Shaping a nanobody against a bacterial Trp-rich protein

The starting design is a 124-residue nanobody that sits across strands and loops of its target, a bacterial TIGR02450 family Trp-rich protein. Every structure and outcome here is computed, and none is measured.

Target sequence: MNTFSTDTLLFSKWTKESRHELTERFYLVVACQRDAQGQLQQVVMQDINTLLEQEMDWHELEDPAHWHMGWN

Starting nanobody: ELQLVESGGGLVQAGGSLTVSCAASGRTSSIRYMGWSRQAPGKERELVAGILSDGDTLYADSVKGRFTISRDNAKNTLYLQMNSLKPEDTAMYYCAALTAELGSGGEPKAKLYWGQGTQVTVSG

Modelled complex:
Amino acid sequence: MNTFSTDTLLFSKWTKESRHELTERFYLVVACQRDAQGQLQQVVMQDINTLLEQEMDWHELEDPAHWHMGWN
Amino acid sequence: ELQLVESGGGLVQAGGSLTVSCAASGRTSSIRYMGWSRQAPGKERELVAGILSDGDTLYADSVKGRFTISRDNAKNTLYLQMNSLKPEDTAMYYCAALTAELGSGGEPKAKLYWGQGTQVTVSG
């Protein structure tokens, strides 16, 4: 399980793990979407290769089968 | 509120070198990432190189060892030094920047800016 603080997610570096892709995909967190109580709900990920944005549930980043912290 | 202007493109022989530049103006203190992407005719835009405000760098495999990204923070200018150029490097080279800004609800977020591009043509 990836360990991180939700308070430091903005501009954090991520790599998307995939056994079907020939190249690694690099991302930055570019927004954190919170509910009225301040609880993190979704993150917006910027794919650095395509510069397309992707919204996702923040808990998906906890799964090391799909996400790796950093761009290495 | 951020403008990016690329320059330095041109025609160069295979094996040659060229430096392209990207001058940033406006809210330059909020820039967290700058990078270069390129698009050849009939191909999708692809990452070339990127640099974060902490100095961390990223390169596409196709350019590693040949291209160097750097940033002059005093001049707010991004550079790409391209060495050992090949015909397959021929493309429009675009500067990109991500800034830390406030969204409509006052929440911190990033915003993406693009320049208009500079053409690099490698003949040989």
């Amino acid at each position: 399980m990836n360990t991180f603080s939700t308070d430091t997610l903005l501009f954090s570096k991520w790599t998307k793990e995939s056994r079907h892709e020939l190249t690694e995909r690099f991302y930055l967190v570019v927004a954190c979407q919170r509910d009225a109580q301040g609880q993190l709900q979704q993150v917006v990920m910027q794919d650095i290769n395509t510069l397309l944005e992707q919204e996702m549930d923040w808990h998906e980043l906890e799964d090391p089968a799909h996400w790796h912290m950093g761009w290495n | 509120e951020l403008q990016l202007v690329e320059s330095g493109g041109g025609l160069v022989q295979a094996g040659g070198s060229l430096t392209v530049s990207c001058a940033a103006s406006g809210r330059t203190s909020s820039i967290r990432y700058m990078g270069w992407s390129r698009q050849a005719p009939g191909k999708e835009r692809e990452l070339v190189a990127g640099i974060l405000s902490d100095g961390d760098t990223l390169y596409a495999d196709s350019v590693k060892g040949r291209f160097t990204i750097s940033r002059d923070n005093a001049k707010n200018t991004l550079y790409l030094q391209m060495n050992s150029l090949k015909p397959e490097d021929t493309a429009m080279y675009y500067c990109a920047a991500l800034t830390a800004e406030l969204g409509s609800g006052g929440e911190p977020k990033a915003k993406l800016y693009w320049g208009q591009g500079t053409q690099v043509t490698v003949s040989g």

Residues are numbered sequentially along each chain, without an antibody scheme. In CDR1, R32 rests on target F11, and Y33 on target L28 and W71. CDR2 covers target K13, F26, L28 and W71, while CDR3 reaches target F11, V30, Q46 and L51. The framework adds L47 against target I48 and N49, and W114 against target L51.

1. What does R32I/K109R do, given that R32 rests on target F11 and K109, in CDR3, only grazes target L10, V30 and A31? The pair is predicted to strengthen binding and gives the new working design. I32 keeps the F11 contact, while R109 lies against A31 and forms a salt bridge with target E53. Both a hydrophobic neighbor for the ring and a new charge pair could help, and their effects cannot be separated here.

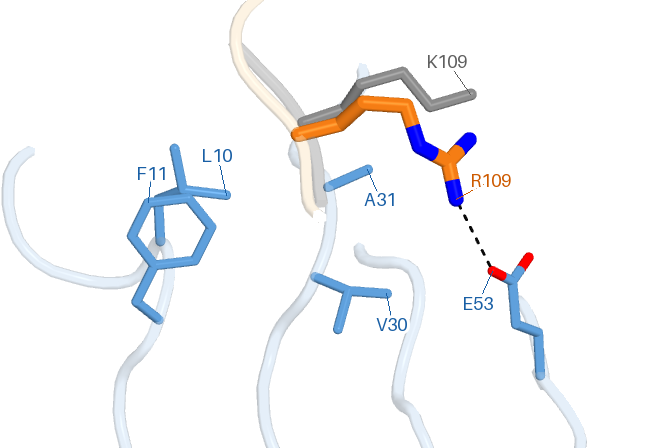
K109R is shown near target L10, F11, V30, A31 and E53, with the old side chain gray, the new one orange and target residues blue. Dashes in these pictures mark polar contacts in a single prediction; the discussion ignores those that don't recur across predictions.

2. How does L112W fare, enlarging a CDR3 leucine that touches target L51? The candidate is a far poorer predicted binder and is dropped. It has no reliable modelled placement, so crowding by the indole ring is only a guess.

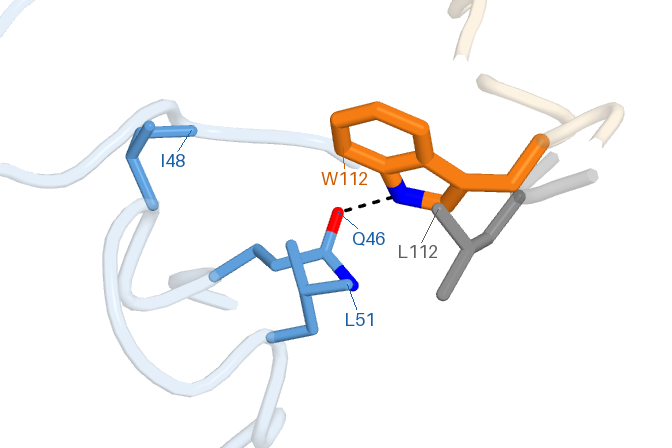
L112W is shown with target Q46, I48 and L51.

3. What follows from D54S/L98I, where D54 in CDR2 forms a salt bridge with target K13 and L98 in CDR3 meets target Q46? The result is inferior by the score, and neither substitution stays. S54 has no lasting contact, and I98 shifts to target L28. The lost charge pair is a likely cause, though the altered packing may contribute.

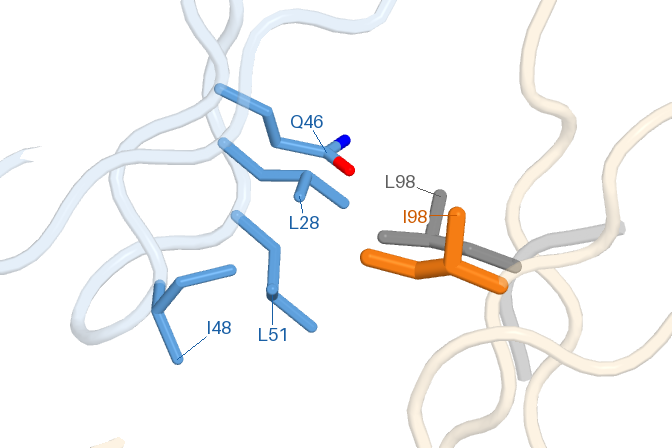
L98I appears beside target L28, Q46, I48 and L51.

4. Does L52M/R109I matter, with L52 in CDR2 touching target K13 and W71, and R109 engaging target A31 and E53? Predicted binding is about unchanged, so the working design stands. M52 adds target L28, while I109 keeps A31 but loses the salt bridge. A gain may offset a loss, or both effects may be small.

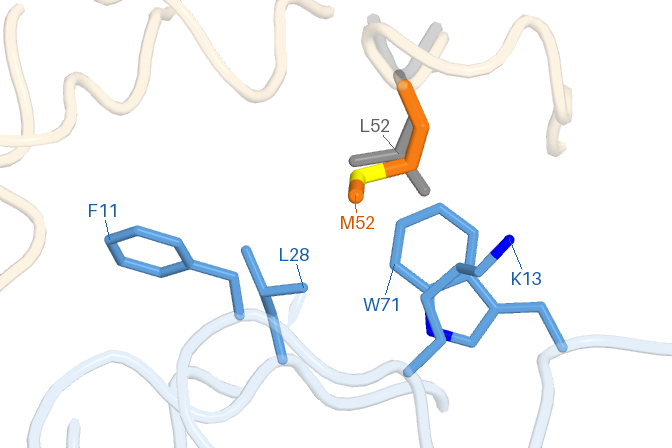
L52M is drawn among target F11, K13, L28 and W71.

5. What about P108E/R109I, replacing a CDR3 proline on target L10 and the arginine paired with target E53? This combination is predicted to weaken binding and is set aside. E108 touches target L10 and F11, and I109 again holds only target A31. Losing the bridge, loosening the loop and placing a charge by hydrophobic residues are all possible costs.

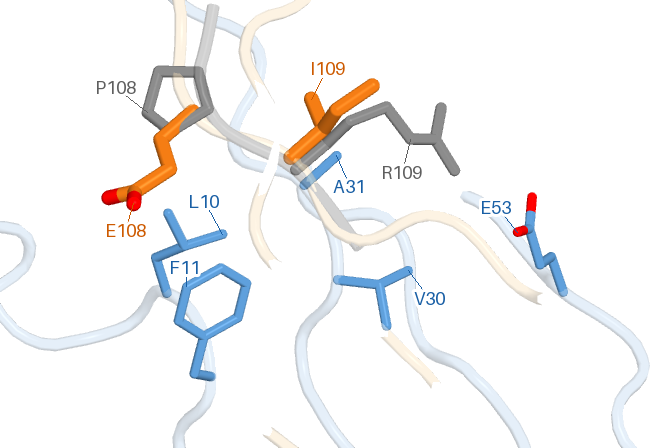
P108E/R109I is shown near target L10, F11, V30, A31 and E53.

6. How does L52Y alone affect the spot where leucine meets target K13 and W71? It is predicted to boost binding and joins the working design. Y52 retains those neighbors, adds target L28 and hydrogen bonds to the backbone of target F11. The broad ring and its hydroxyl probably account for the gain.

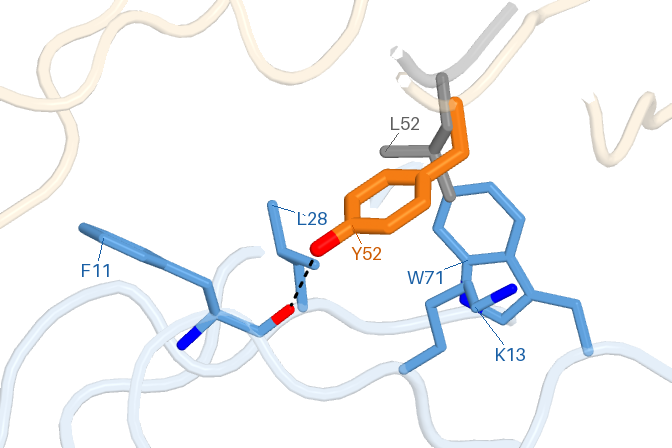
L52Y appears with target F11, K13, L28 and W71.

7. What happens with Y52L/R109K, when Y52 engages target F11, K13, L28 and W71, and R109 target A31 and E53? The candidate is far inferior by the score and is not kept. L52 lacks the hydrogen bond, K109 only brushes the surface, and binder A110 loses target F11. Lysine keeps the charge but makes no bridge, suggesting that arginine's reach matters.

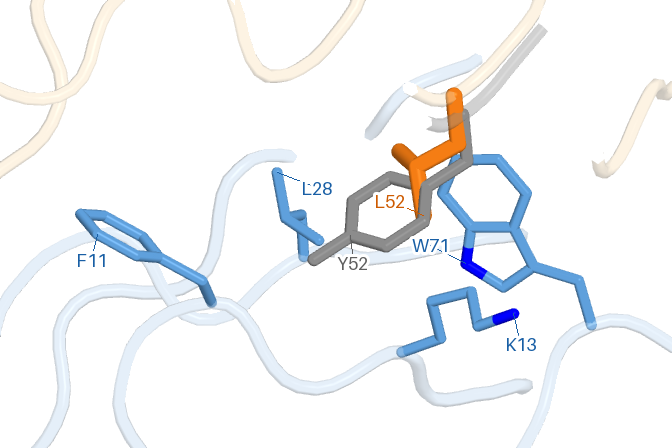
Y52L is shown against target F11, K13, L28 and W71.

8. What is the effect of A100V/A110Y, where both CDR3 alanines touch target F11 and A110 also shares a backbone hydrogen bond with target V30? The pair is predicted to diminish binding sharply, so the alanines stay. No dependable bound arrangement emerges. Such close backbone approach may leave little room for bulk, but neither substitution can be singled out.

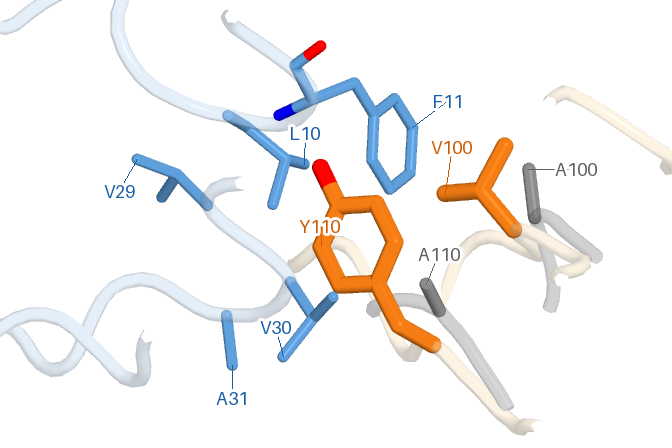
A100V/A110Y is laid onto the earlier design's pose, beside target L10, F11, V29, V30 and A31.

9. How does L58H play out at a CDR2 leucine lying against target F26 and W71? It makes a much poorer predicted binder, and leucine remains. H58 keeps those neighbors and also reaches target I48, so the contacts alone do not explain the drop. Burying a polar ring in this hydrophobic patch may be costly.

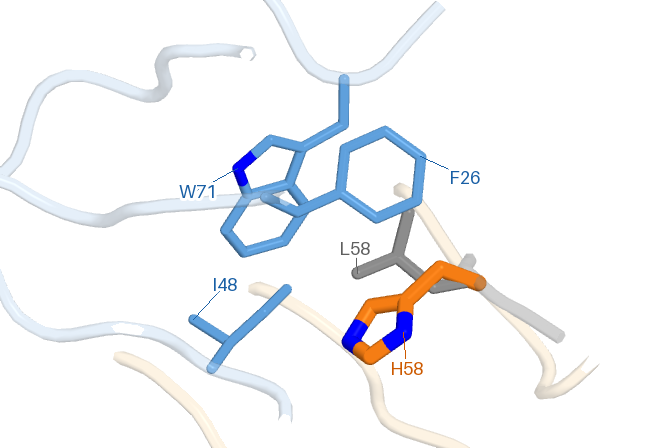
L58H is drawn with target F26, I48 and W71.

10. Where does Y52L/R109L lead, replacing the tyrosine bonded to target F11 and the arginine bridged to target E53? It is predicted to weaken binding greatly and is discarded. L52 still touches target K13, L28 and W71, and L109 touches target A31, but the polar links are gone. Leucine's packing apparently cannot replace them here.

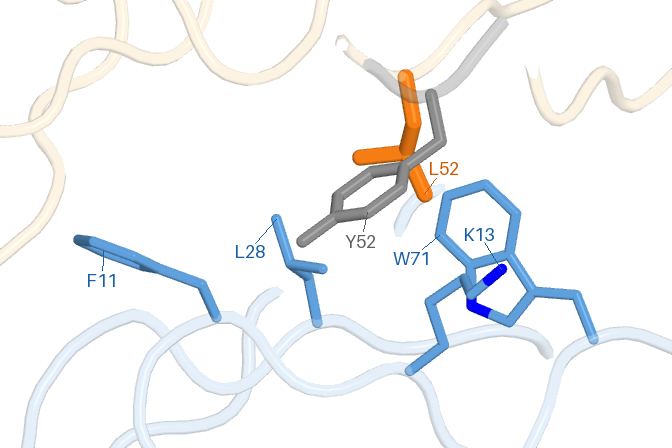
Y52L appears among target F11, K13, L28 and W71.

11. What comes of L58N/R109K, with L58 on target F26 and W71, and R109 on target A31 and E53? By the score it is far inferior, leaving the working design as it is. The modelled complex is too uncertain to read. A polar residue by the aromatic rings and a shorter cation could both hurt.

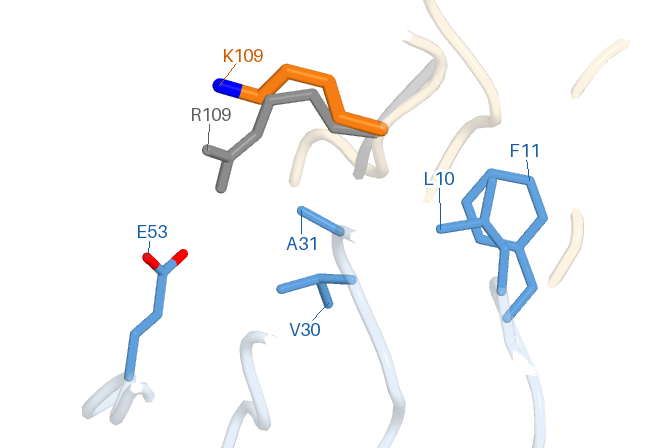
R109K is shown beside target L10, F11, V30, A31 and E53.

12. How does Y52A/T99G compare, given that Y52 engages target F11, K13, L28 and W71, while T99 in CDR3 has no steady partner? This is a better predicted binder and becomes the working design. A52 keeps only W71, G99 has no steady partner either, and binder L98 gains target V30. These contacts hardly explain the gain. Glycine may let CDR3 settle differently, or the smaller residues may allow a closer fit.

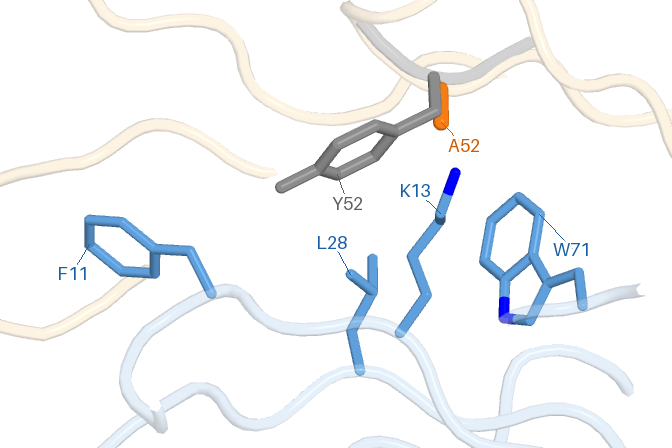
Y52A is drawn near target F11, K13, L28 and W71.

13. What does D54W/L98V bring, where D54 pairs with target K13 and L98 lies against target V30 and Q46? It is predicted to diminish binding severely and is rejected. No trustworthy placement is found. Tryptophan cannot form the salt bridge and adds considerable bulk, a plausible cause, although valine may share the blame.

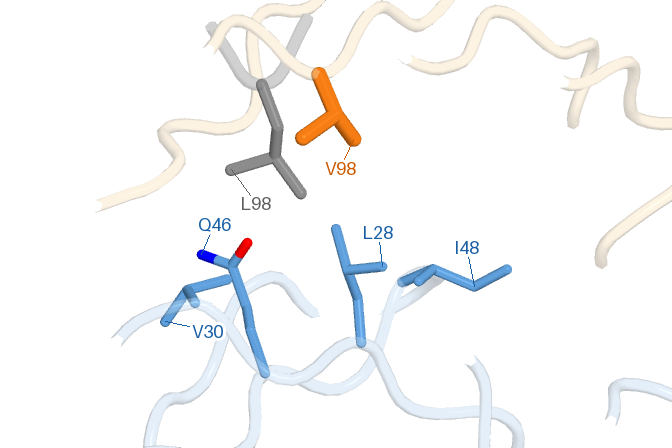
L98V appears with target L28, V30, Q46 and I48.

14. And L98F alone, at the leucine touching target V30 and Q46? The candidate is inferior by the score, so L98 stays. F98 adds target L28, but binder Y33 loses that same residue and R109 loses target A31. Despite small gains elsewhere, the ring seems to disturb its neighbors' fit.

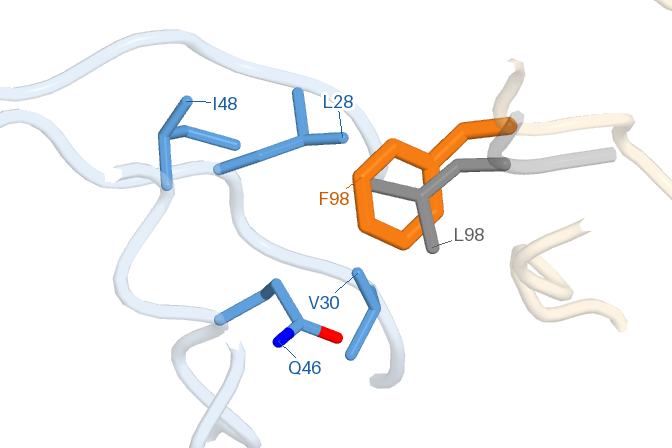
L98F is shown among target L28, V30, Q46 and I48.

15. What does D54I do by itself, replacing the aspartate paired with target K13? It is predicted to weaken binding and is not carried forward. I54 finds no stable contact. With nothing else changed, this is the clearest sign that the salt bridge contributes.

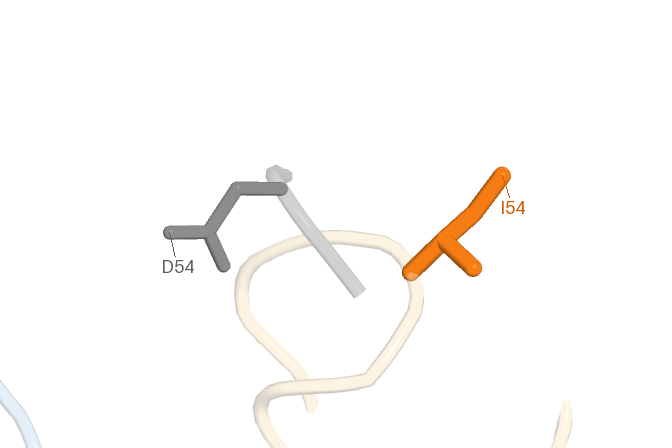
D54I is shown with the old binder laid onto the new pose, and no target residue is near enough to draw.

16. How does L58V/L98V fare, shortening L58 on target F26, I48 and W71, and L98 on target V30 and Q46? The score is about level, and the working design keeps its leucines. V58 retains F26 and W71, while V98 only skims the target. A smaller hydrophobic residue seems acceptable at 58, and the tolerance of V98 points toward W54 as the larger problem in candidate 13.

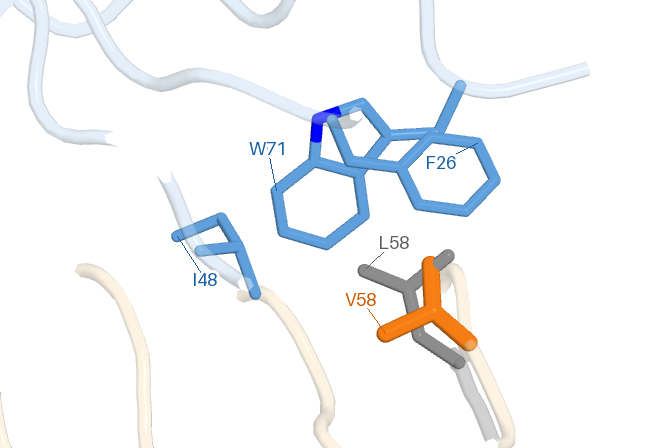
L58V is drawn beside target F26, I48 and W71.

17. What results from A100T/L112Y, with A100 on target F11 and L112 on target L51? It is a far poorer predicted binder and is dropped. T100 keeps F11, Y112 adds target Q46, and binder L47 gains a hydrogen bond to target N49, while R109 loses target A31. The contacts offer no clear cause, though earlier candidates enlarging these positions also fare badly.

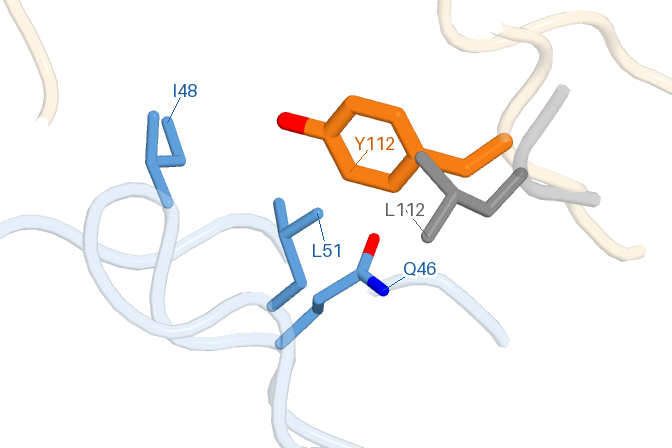
L112Y appears near target Q46, I48 and L51.

The best design overall is candidate 12, which carries R32I/L52A/T99G/K109R. It is a far better predicted binder than the start, with a confidently modelled interface.

Final nanobody: ELQLVESGGGLVQAGGSLTVSCAASGRTSSIIYMGWSRQAPGKERELVAGIASDGDTLYADSVKGRFTISRDNAKNTLYLQMNSLKPEDTAMYYCAALGAELGSGGEPRAKLYWGQGTQVTVSG

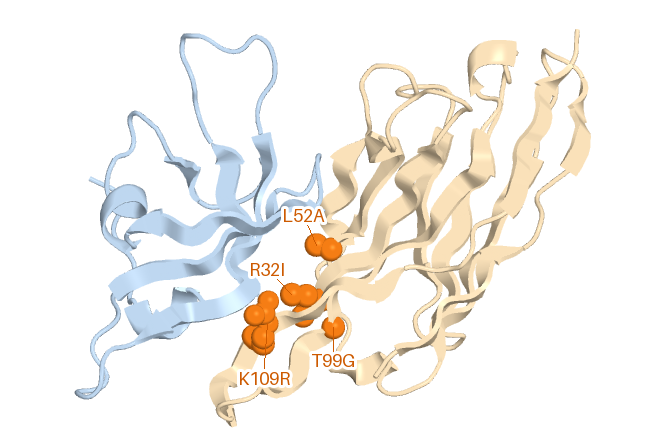
The whole final complex shows the target in pale blue and the binder in pale orange, with side chains that differ from the start as orange spheres.

The predictions favor hydrophobic contacts supported by charge pairs. On the binder, I32, A100 and A110 gather around target F11, with A110 also bonding to the backbone of target V30. Y33 and L58 cover the patch around target W71, while L112 and W114 meet target L51. Acidic D54 and D56 pair with target K13, and R109 reaches target E53, although one candidate loses that bridge at no net cost.

Aliphatic side chains are favored at binder positions 58, 98 and 112, and small ones at 100 and 110. Position 52 follows no simple size rule: tyrosine beats leucine, yet alanine together with G99 does better still. The predictions argue against polar residues at 58, losing the acid at 54, and aromatic bulk at 98, 110 or 112, with the evidence at 100 and 110 coming only from paired substitutions. On this target, added contacts alone are a poor guide to predicted binding.